The target is an acyl-CoA synthetase from Actinomycetes, given here as a 91-residue chain that may be one domain of the enzyme. Such enzymes activate carboxylic acids and join them to coenzyme A.

Target: MASREVEDAVYTHPDVAEVAVIGTPDDKWIEAITAVVVLREDAAGVTPDGLIAHVKERIAPFKVPKQVVFVDELPRNQSGKLLKRELRATL

The site combines several surfaces. A strand offers the hydrophobic residues V69, F70 and V71, and the loop after it carries the acidic D72 and E73, then P75. The helix from R85 to T90 adds charge at R85 and E86 and a small apolar patch at A89. L91 ends the chain, and P25 and D27 lie at the edge.

The binder is an antibody Fv, a VH paired with a VL. Residues are numbered sequentially along each chain.

Starting design: VH: EVQLVESGGGLVQPGGSLRLSCATSGYTFGKYWIHWMRQAPGKGLEWVAGILTQIDRTSHNQRFMDRFTISVDKSTSTAYMQMNSLRAEDTAVYYCARQGLISRGGPTGLFDVWGQGTLVTVSS VL: DIQMTQSPSSLSASVGDRVTITCRASQDIDNYLNWYQQKPGKAPKLLIYYADTLQSGVPSRFSGSGSGTDYTLTISSLQPEDFATYYCQQADKWPRTFGQGTKVEIK

Structure prediction before any mutation:
């Protein structure tokens, strides 16, 4: 549920095509909120920090992703369901 | 052709330092992790550390965290591992390898391309 | 840390033999298991990933199987070029960990 709220905030950015929010291991935070983002093909000049700043304006500070990672696609099963387990294994 | 090339190995005295380099080419640097593995003579493989090059996110084997640090230079598509306070037991061939971020229904957490390795010898 | 235990540590076999190497994880790794081949003086080479998927360019005599904690690499008909050490590696958790290796010698 908390990841969906963060995902919704990230989705408000016009250049975001897909997003998955996961927790990843972190030395400082034990687990860091990470947004894994597919940008639209026509996106230009979008940076991780810029997207974090966008989200910071829209949700509570403790929910803001510590990291944004851009990927070409998100892992999905045959029915189109997002496979966050695979993201956690990779990240 | 995707290539990773290690350099910086050599002979060093106990307590010394070395910086290893992993120069990459033939692919988009920011789409992969770079990892360091090591292999002591006659022994198996051991994962040392990795860095997600897009955002400088690191993961370290706790055994080495306080002595070995990893970094990248995106402008030259090169990863580095600074090794300090070296001990005889750190004698090994050090390999760098890449790990993909995501692929559709494909590999996760695998090391698909490796460098040739660079030998670090710590004389006792 | 997830411990990876390979069996056997070494073996000798003839060309044409079926060879089986096992890898046990200390906990369920949900098929996040990779196999590598390393020839003397060379870097490891990825053979199989996600337990059973063959890497591009790897001969079909190599196959992987298993689930949970128990995984197997099989060479259906051993060839002279398969003399090497084989490693399993789990990718379910950090740190990534390898089995101790299985050395395959051709008679």
């Amino acid at each position: 549920m908390a990841s969906r709220e963060v995902e919704d905030a990230v989705y408000t950015h016009p250049d975001v095509a897909e997003v998955a929010v996961i927790g990843t291991p972190d030395d400082k935070w034990i687990e860091a909120i990470t947004a894994v983002v597919v940008l639209r093909e026509d996106a230009a000049g979008v940076t991780p920090d810029g997207l974090i700043a966008h989200v910071k304006e829209r949700i509570a500070p403790f929910k803001v992703p510590k990291q944004v990672v851009f990927v070409d696609e998100l892992p999905r099963n045959q029915s189109g369901k997002l496979l966050k387990r695979e993201l956690r294994a990779t990240l | 052709e995707v290539q990773l090339v290690e350099s910086g190995g050599g002979l060093v005295q106990p307590g010394g330092s070395l910086r290893l380099s992993c120069a990459t080419s033939g692919y988009t640097f920011g789409k992969y992790w770079i990892h360091w593995m090591r292999q002591a003579p006659g022994k198996g493989l051991e994962w040392v550390a990795g860095i997600l090059t897009q955002i400088d996110r690191t993961s370290h084997n706790q055994r080495f965290m306080d002595r070995f640090t990893i970094s990248v230079d995106k402008s030259t598509s090169t990863a580095y591992m600074q090794m300090n306070s070296l001990r005889a037991e750190d004698t090994a061939v050090y390999y760098c390898a890449r790990q993909g971020l995501i692929s559709r229904g494909g590999p996760t957490g695998l090391f698909d391309v490796w460098g040739q390795g660079t030998l670090v010898t710590v004389s006792s | 840390d997830i411990q990876m235990t390979q069996s056997p540590s070494s073996l000798s076999a003839s060309v044409g033999d079926r060879v089986t190497i096992t890898c046990r994880a200390s906990q369920d790794i949900d098929n996040y298991l990779n196999w590598y081949q390393q020839k003397p003086g060379k870097a490891p080479k990825l053979l199989i990933y996600y337990a059973d998927t063959l890497q591009s360019g790897v001969p079909s005599r190599f196959s992987g199987s298993g689930s949970g904690t128990d995984y197997t690499l099989t060479i259906s008909s051993l060839q002279p070029e398969d003399f090497a050490t084989y490693y399993c590696q789990q990718a379910d958790k950090w740190p990534r960990t390898f089995g101790q290796g299985t050395k395959v010698e051709i008679k």

In the starting model, VH covers the strand and the acidic loop, with L101 against V71, I102 among V71, E73, P75 and L87, and K31 and R104 paired with D72 and E73. VL covers the helix, where D30 and D92 both form salt bridges with R85. All structures and binding outcomes described here are computed predictions; none has been measured. Each variant is compared with the template, the best design so far, and replaces it only if predicted to bind better.

The first variant carries the replacement A91G in VL. If you make A91G in this binder, predicted binding to the target goes down, and by a large margin, so the template stands. A91, in CDR-L3, makes only slight contact with A89 of the target, and the variant settles into no reliable modelled pose. Contacts alone do not explain so large a loss; glycine's extra backbone freedom may loosen the loop.

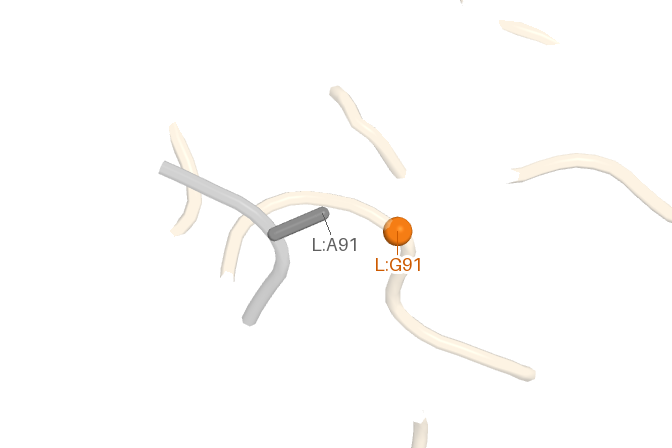
A91G in VL, with the old side chain gray, the new one orange and target residues blue; no target residue lies close enough to be drawn. Throughout, dashed lines are the polar contacts of just the one model drawn; the description keeps to bonds found in a majority of the models.

The next variant carries L101Y in VH. The binding call for L101Y against the target is a large predicted loss, and the template is kept. L101, in CDR-H3, rests against V71 of the target while its backbone hydrogen-bonds to T90. No dependable pose is modelled for Y101, so its contacts cannot be read. The likely problem is bulk, since tyrosine is larger than the leucine it replaces.

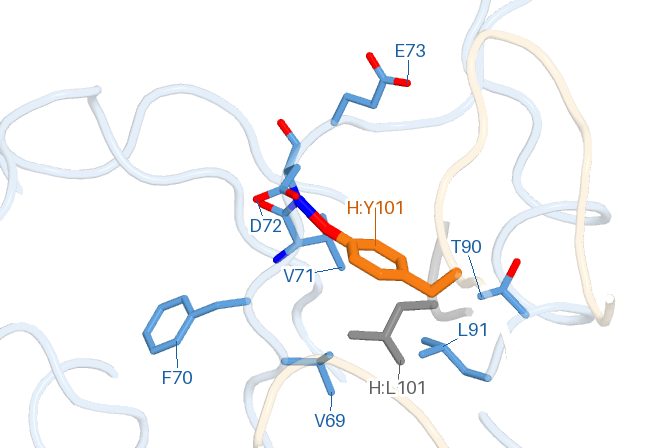
L101Y in VH, near V69, V71, T90 and L91 of the target.

The third variant joins R104K in VH to Y32F in VL. The R104K/Y32F variant is predicted to keep the affinity of the template, which is not replaced. K104 loses the salt bridge to the target's E73 but keeps the backbone hydrogen bond and the contact there. F32, in CDR-L1, still covers R85 and A89 and also reaches E86. Both replacements preserve the main character of the side chain, positive in one case and aromatic in the other, which probably accounts for the tie.

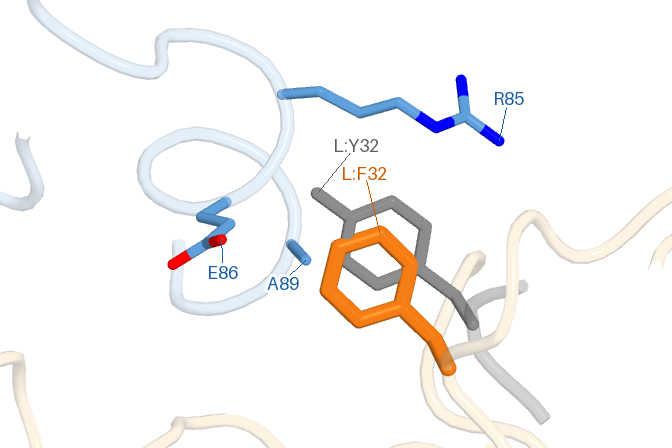
Y32F in VL, beside R85, E86 and A89 of the target.

The fourth variant carries T108Y in VH. Scored against the template, its predicted binding is judged worse, and the template stays. T108, in CDR-H3, only grazes E86, A89 and T90 of the target, whereas Y108 lies firmly against E86. Elsewhere R57 gains a hydrogen bond to T24 and I102 a contact with T90, while R104 loses its contact with E73. More is gained than lost, so the contacts do not explain the result; the large ring may simply crowd a place that suits a small side chain.

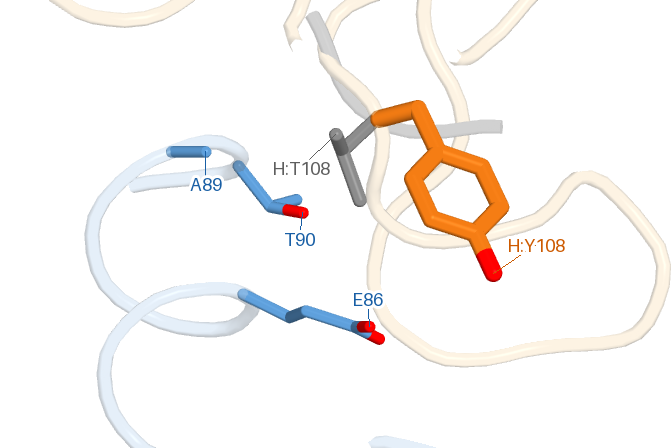
T108Y in VH, near E86, A89 and T90 of the target.

The fifth variant combines L101F in VH with W94I in VL. If you make L101F/W94I in this binder, predicted binding goes down sharply, and the template is unchanged. L101 rests on V71, and W94, in CDR-L3, covers L91 and hydrogen-bonds to its backbone. Neither new residue has a trustworthy modelled position. Isoleucine's side chain cannot form the hydrogen bond that tryptophan's does, which may contribute, but the pair does not show which replacement does the harm.

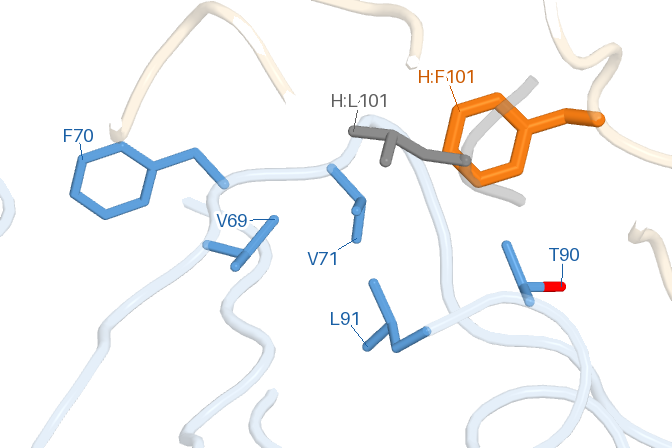
L101F in VH, laid onto the earlier design's pose, near V69, V71, T90 and L91 of the target.

The sixth variant combines Q54K in VH with R96L in VL. The binding call for Q54K/R96L is a large predicted loss, so the template remains. Q54, in CDR-H2, lies against V69 and F70 and hydrogen-bonds to the backbone of F70; R96, in CDR-L3, hydrogen-bonds to the backbone of A89. The variant has no reliable pose. Leucine cannot replace arginine's hydrogen bond and lysine brings a charge to a largely apolar strand, so either could be at fault, and the two are not separated.

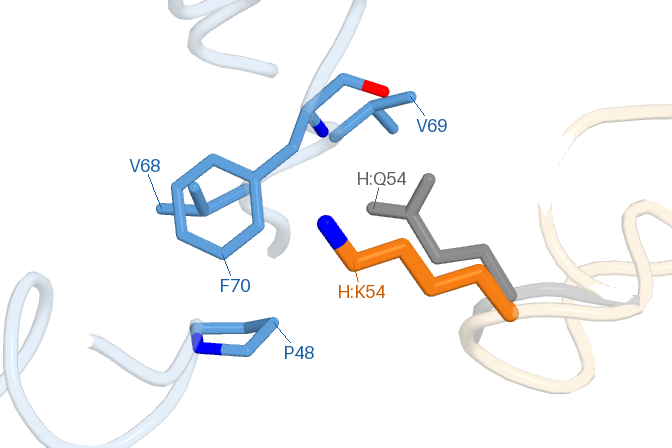
Q54K in VH, laid onto the earlier design's pose, near V68, V69 and F70 of the target.

The seventh variant carries A91F in VL, at the CDR-L3 position already tried as glycine. The A91F variant is predicted to gain affinity for the target, and it becomes the new template. Like A91, F91 touches the target's A89 only lightly, so the direct contacts do not account for the gain. The larger aromatic side chain may instead help by filling space around the loop.

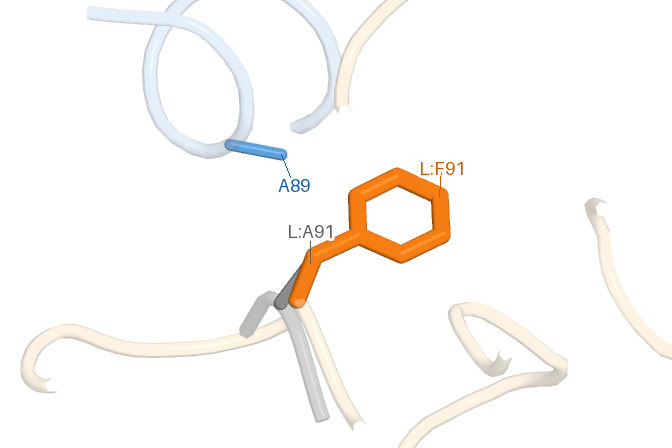
A91F in VL, near A89 of the target.

The eighth variant carries Y32E in VL. Scored against the template, its predicted binding is judged worse, and the template holds. Y32 covers R85 and A89 of the target; E32 gives up that cover for a salt bridge with R85. The trade looks attractive on charge alone, but D30 and D92 already serve R85, so a third acid probably adds less than the lost aromatic surface was worth.

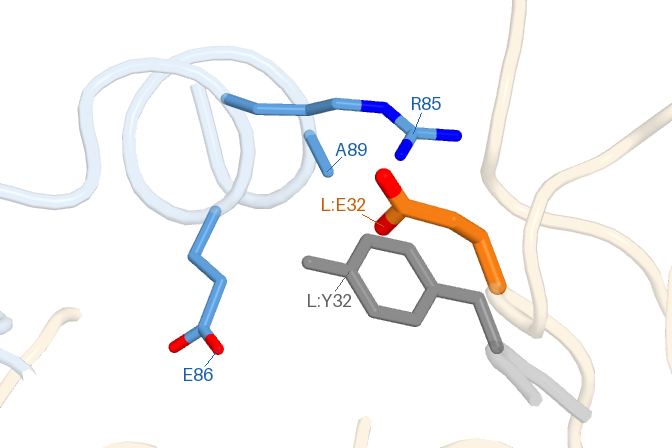
Y32E in VL, beside R85, E86 and A89 of the target.

The ninth variant joins L101I and S103V, both in CDR-H3 of VH. If you make L101I/S103V in this binder, predicted binding goes up, and the variant becomes the template. The main contact of residue 101 moves from V71 to L91, and V103 touches D72 and E73 more lightly than S103 touched D72. Nearby, R104 gains contact with D72 and hydrogen bonds to it through both backbone and side chain. That new grip on an acidic residue may explain the gain, though the credit cannot be divided between the two replacements.

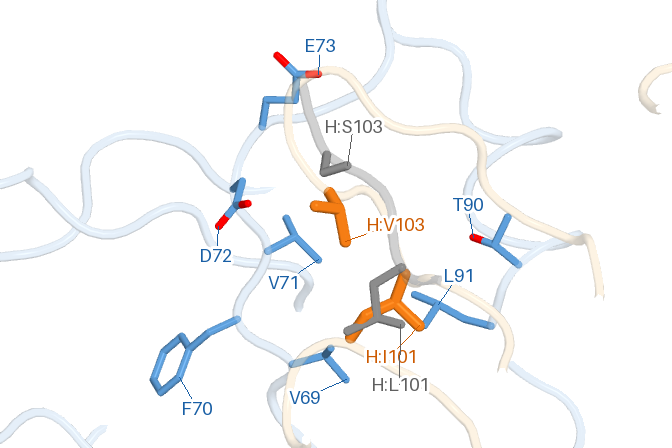
L101I/S103V in VH, near V71, D72, E73, T90 and L91 of the target.

The tenth variant carries F91A in VL, returning that position to its original residue. The binding call for F91A is a large predicted loss, and the template stays. A91 touches the target's A89 less than F91 does. Hydrogen bonds also disappear elsewhere: from R104 to the backbone of D72, and from T108 and VL Y50 to E86. Losing the bulky ring probably unsettles the surrounding loops, since the direct contact at A89 is small.

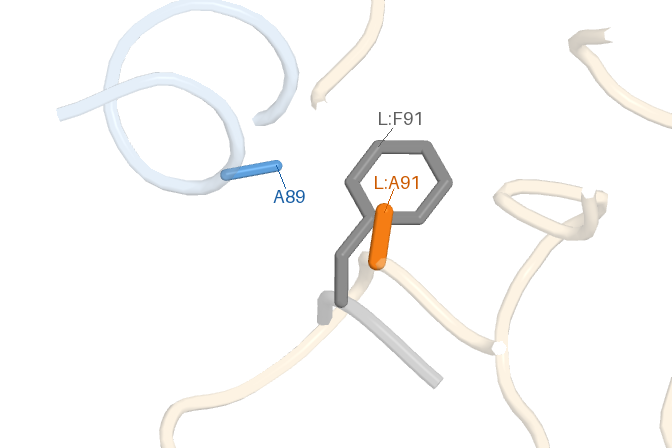
F91A in VL, near A89 of the target.

The eleventh variant carries I102F in VH. The I102F variant is predicted to gain affinity for the target, and it is carried forward as the template. I102, in CDR-H3, lies among V71, E73, P75 and L87. F102 keeps V71, P75 and L87, adds E86 and T90, and retains the backbone hydrogen bond with D72. T108 gains a hydrogen bond to T90, while R104 loses contact with E73 and VL W94 with P25. The broader apolar surface of phenylalanine is the likely benefit.

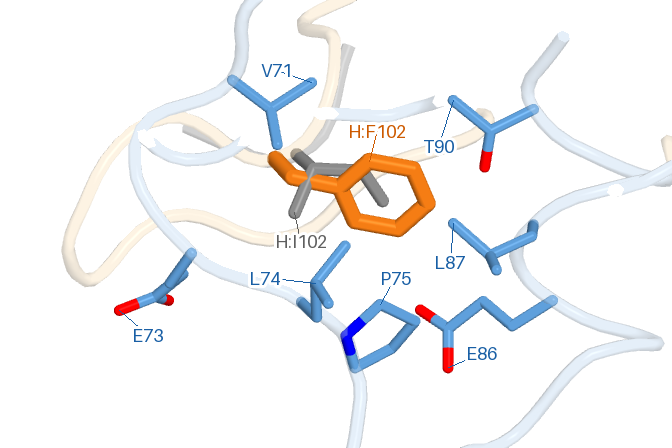
I102F in VH, among V71, P75, E86, L87 and T90 of the target.

The twelfth variant carries R104K in VH, now tested alone. Scored against the template, its predicted binding is judged equivalent, and the template is kept. R104 holds D72 through contact and through hydrogen bonds from its backbone and its side chain. K104 keeps the contact and the backbone bond but not the side-chain one. A positive charge beside the acidic loop is probably what matters most here.

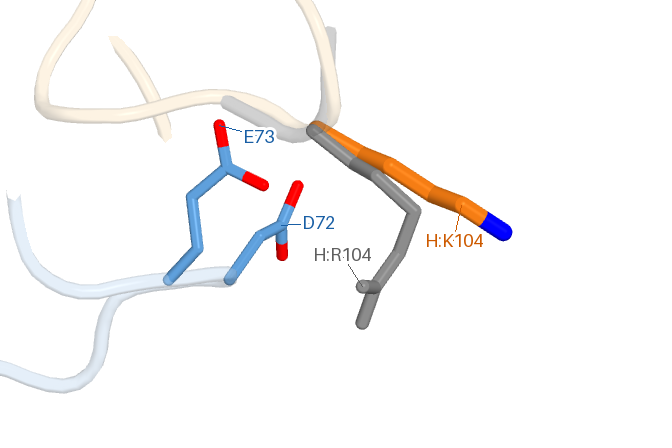
R104K in VH, beside D72 and E73 of the target.

The thirteenth variant carries I101F in VH. If you make I101F in this binder, predicted binding goes down, and the template is retained. I101 touches V71, T90 and L91 of the target, and F101 touches all three and V69 as well. Yet Q99 loses its hydrogen bond to the backbone of T90, and T108 its bond to T90. The larger ring probably displaces its neighbors, at a cost the added apolar contact does not repay.

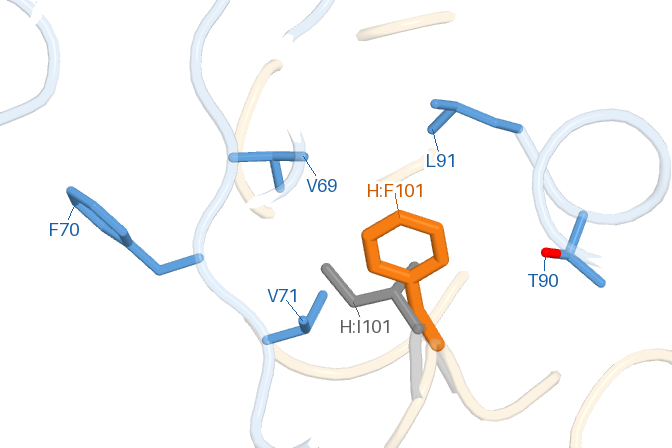
I101F in VH, near V69, V71, T90 and L91 of the target.

The fourteenth variant carries F91Y in VL. The binding call for F91Y is no real change, so the template stays. Y91 lies more closely on the target's A89 than F91 does, while Y50 loses its hydrogen bond to E86. Both residues are large and aromatic, which likely matters more than the added hydroxyl.

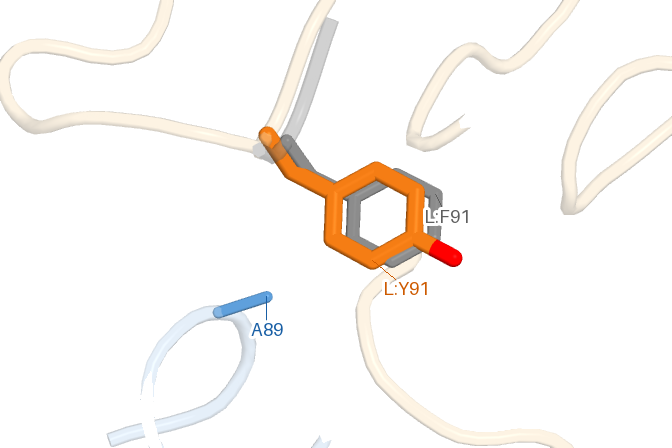
F91Y in VL, near A89 of the target.

The fifteenth variant carries T58I in VH. The T58I variant is predicted to keep the affinity of the template, which is not replaced. T58, in CDR-H2, only brushes D27 of the target, and I58 makes no steady contact. In VL, F91 and W94 gain contacts with A89 and P25. An apolar side chain has little to offer an acidic residue, but little was at stake.

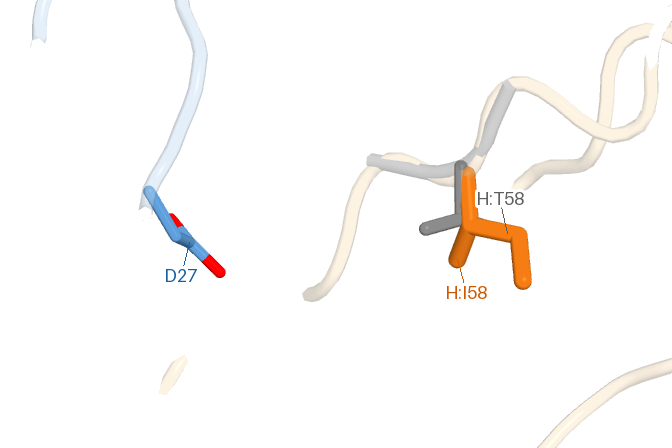
T58I in VH, near D27 of the target.

The sixteenth variant carries T58L in VH. Scored against the template, its predicted binding is judged equivalent, and the template remains. L58, like isoleucine, loses the faint touch on D27 and finds no steady replacement. The position appears to lie too far out to matter much.

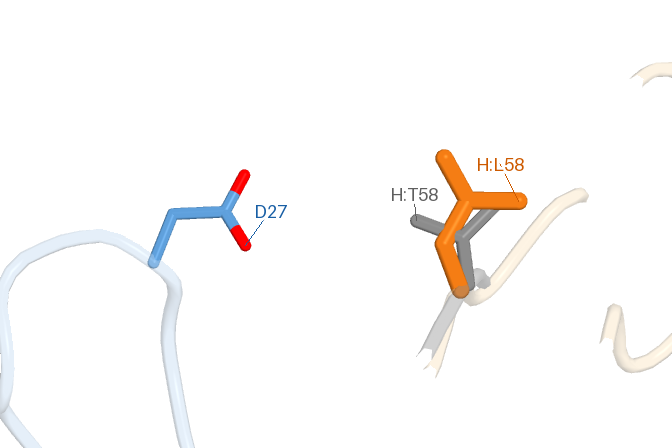
T58L in VH, near D27 of the target.

The seventeenth variant carries V103T in VH. If you make V103T in this binder, predicted binding stays put, and so does the template. Both residues touch D72 and E73 only lightly, and W94 in VL gains a contact with P25. Valine and threonine are similar in size, which fits the tie.

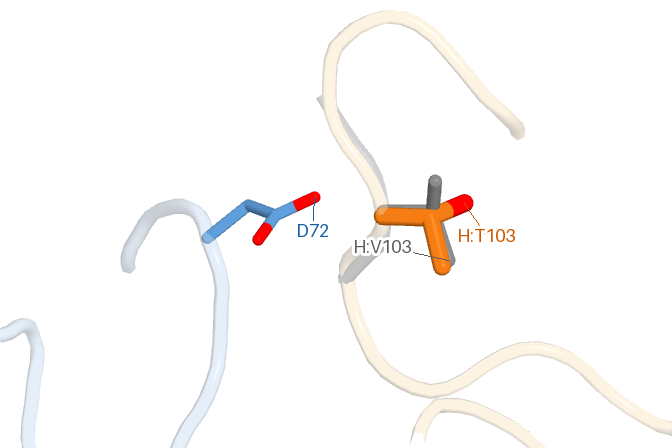
V103T in VH, near D72 of the target.

The eighteenth variant joins I101L and F102I in VH. The I101L/F102I variant is predicted to lose affinity for the target, and the template is kept. L101 touches V69, V71 and L91 but no longer T90. I102 touches only D72 and E73, giving up V71, P75, E86, L87 and T90. The smaller apolar surface at 102 is a plausible cause, but the pair leaves the shares unresolved.

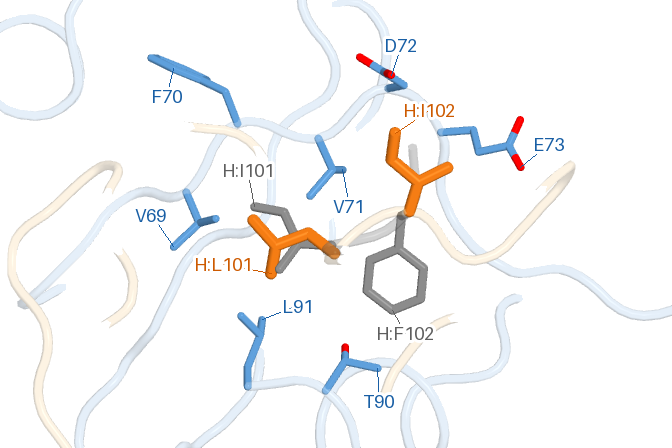
I101L/F102I in VH, near V69, V71, D72, E73, T90 and L91 of the target.

The best design overall is therefore the template set by I102F. It carries L101I, I102F and S103V in VH and A91F in VL, and is predicted to bind much better than the starting design.

Final design: VH: EVQLVESGGGLVQPGGSLRLSCATSGYTFGKYWIHWMRQAPGKGLEWVAGILTQIDRTSHNQRFMDRFTISVDKSTSTAYMQMNSLRAEDTAVYYCARQGIFVRGGPTGLFDVWGQGTLVTVSS VL: DIQMTQSPSSLSASVGDRVTITCRASQDIDNYLNWYQQKPGKAPKLLIYYADTLQSGVPSRFSGSGSGTDYTLTISSLQPEDFATYYCQQFDKWPRTFGQGTKVEIK

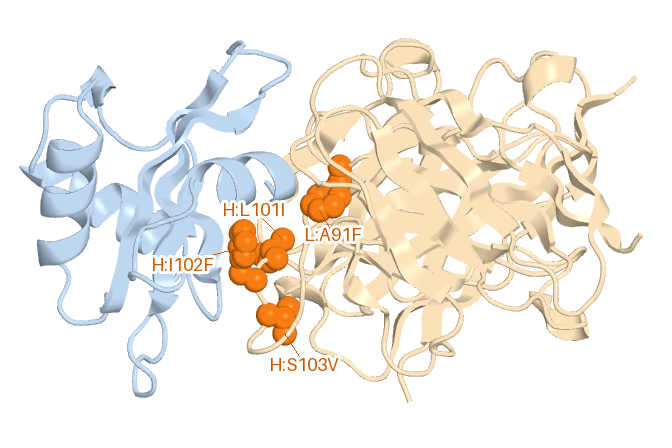
The whole final complex, with the target pale blue, the binder pale orange and the side chains that differ from the start shown as orange spheres.

For this target, the predictions favor a CDR-H3 that presents apolar side chains of the right size to V71, P75, L87 and L91. VH 102 favors phenylalanine over isoleucine. VH 101 favors a compact branched side chain: aromatic rings fare worse there, though one was tested only alongside another replacement, and isoleucine's edge over leucine was never isolated. VH 104 favors a positive charge facing D72 and E73, with arginine and lysine about equal. VH 108 favors threonine over tyrosine.

On the VL side, position 91 favors a large aromatic residue, phenylalanine or tyrosine, even though it scarcely meets the target; alanine and glycine are best avoided. Position 32 favors an aromatic ring over R85 and A89 rather than another acid, because D30 and D92 already pair with R85. Q54 in VH, and W94 and R96 in VL, are best left alone, though they were changed only in pairs. VH 58 and the choice of valine or threonine at VH 103 appear to matter little. The broader lesson is that a new contact is no guarantee of a predicted gain: it can cost more at neighboring residues than it brings.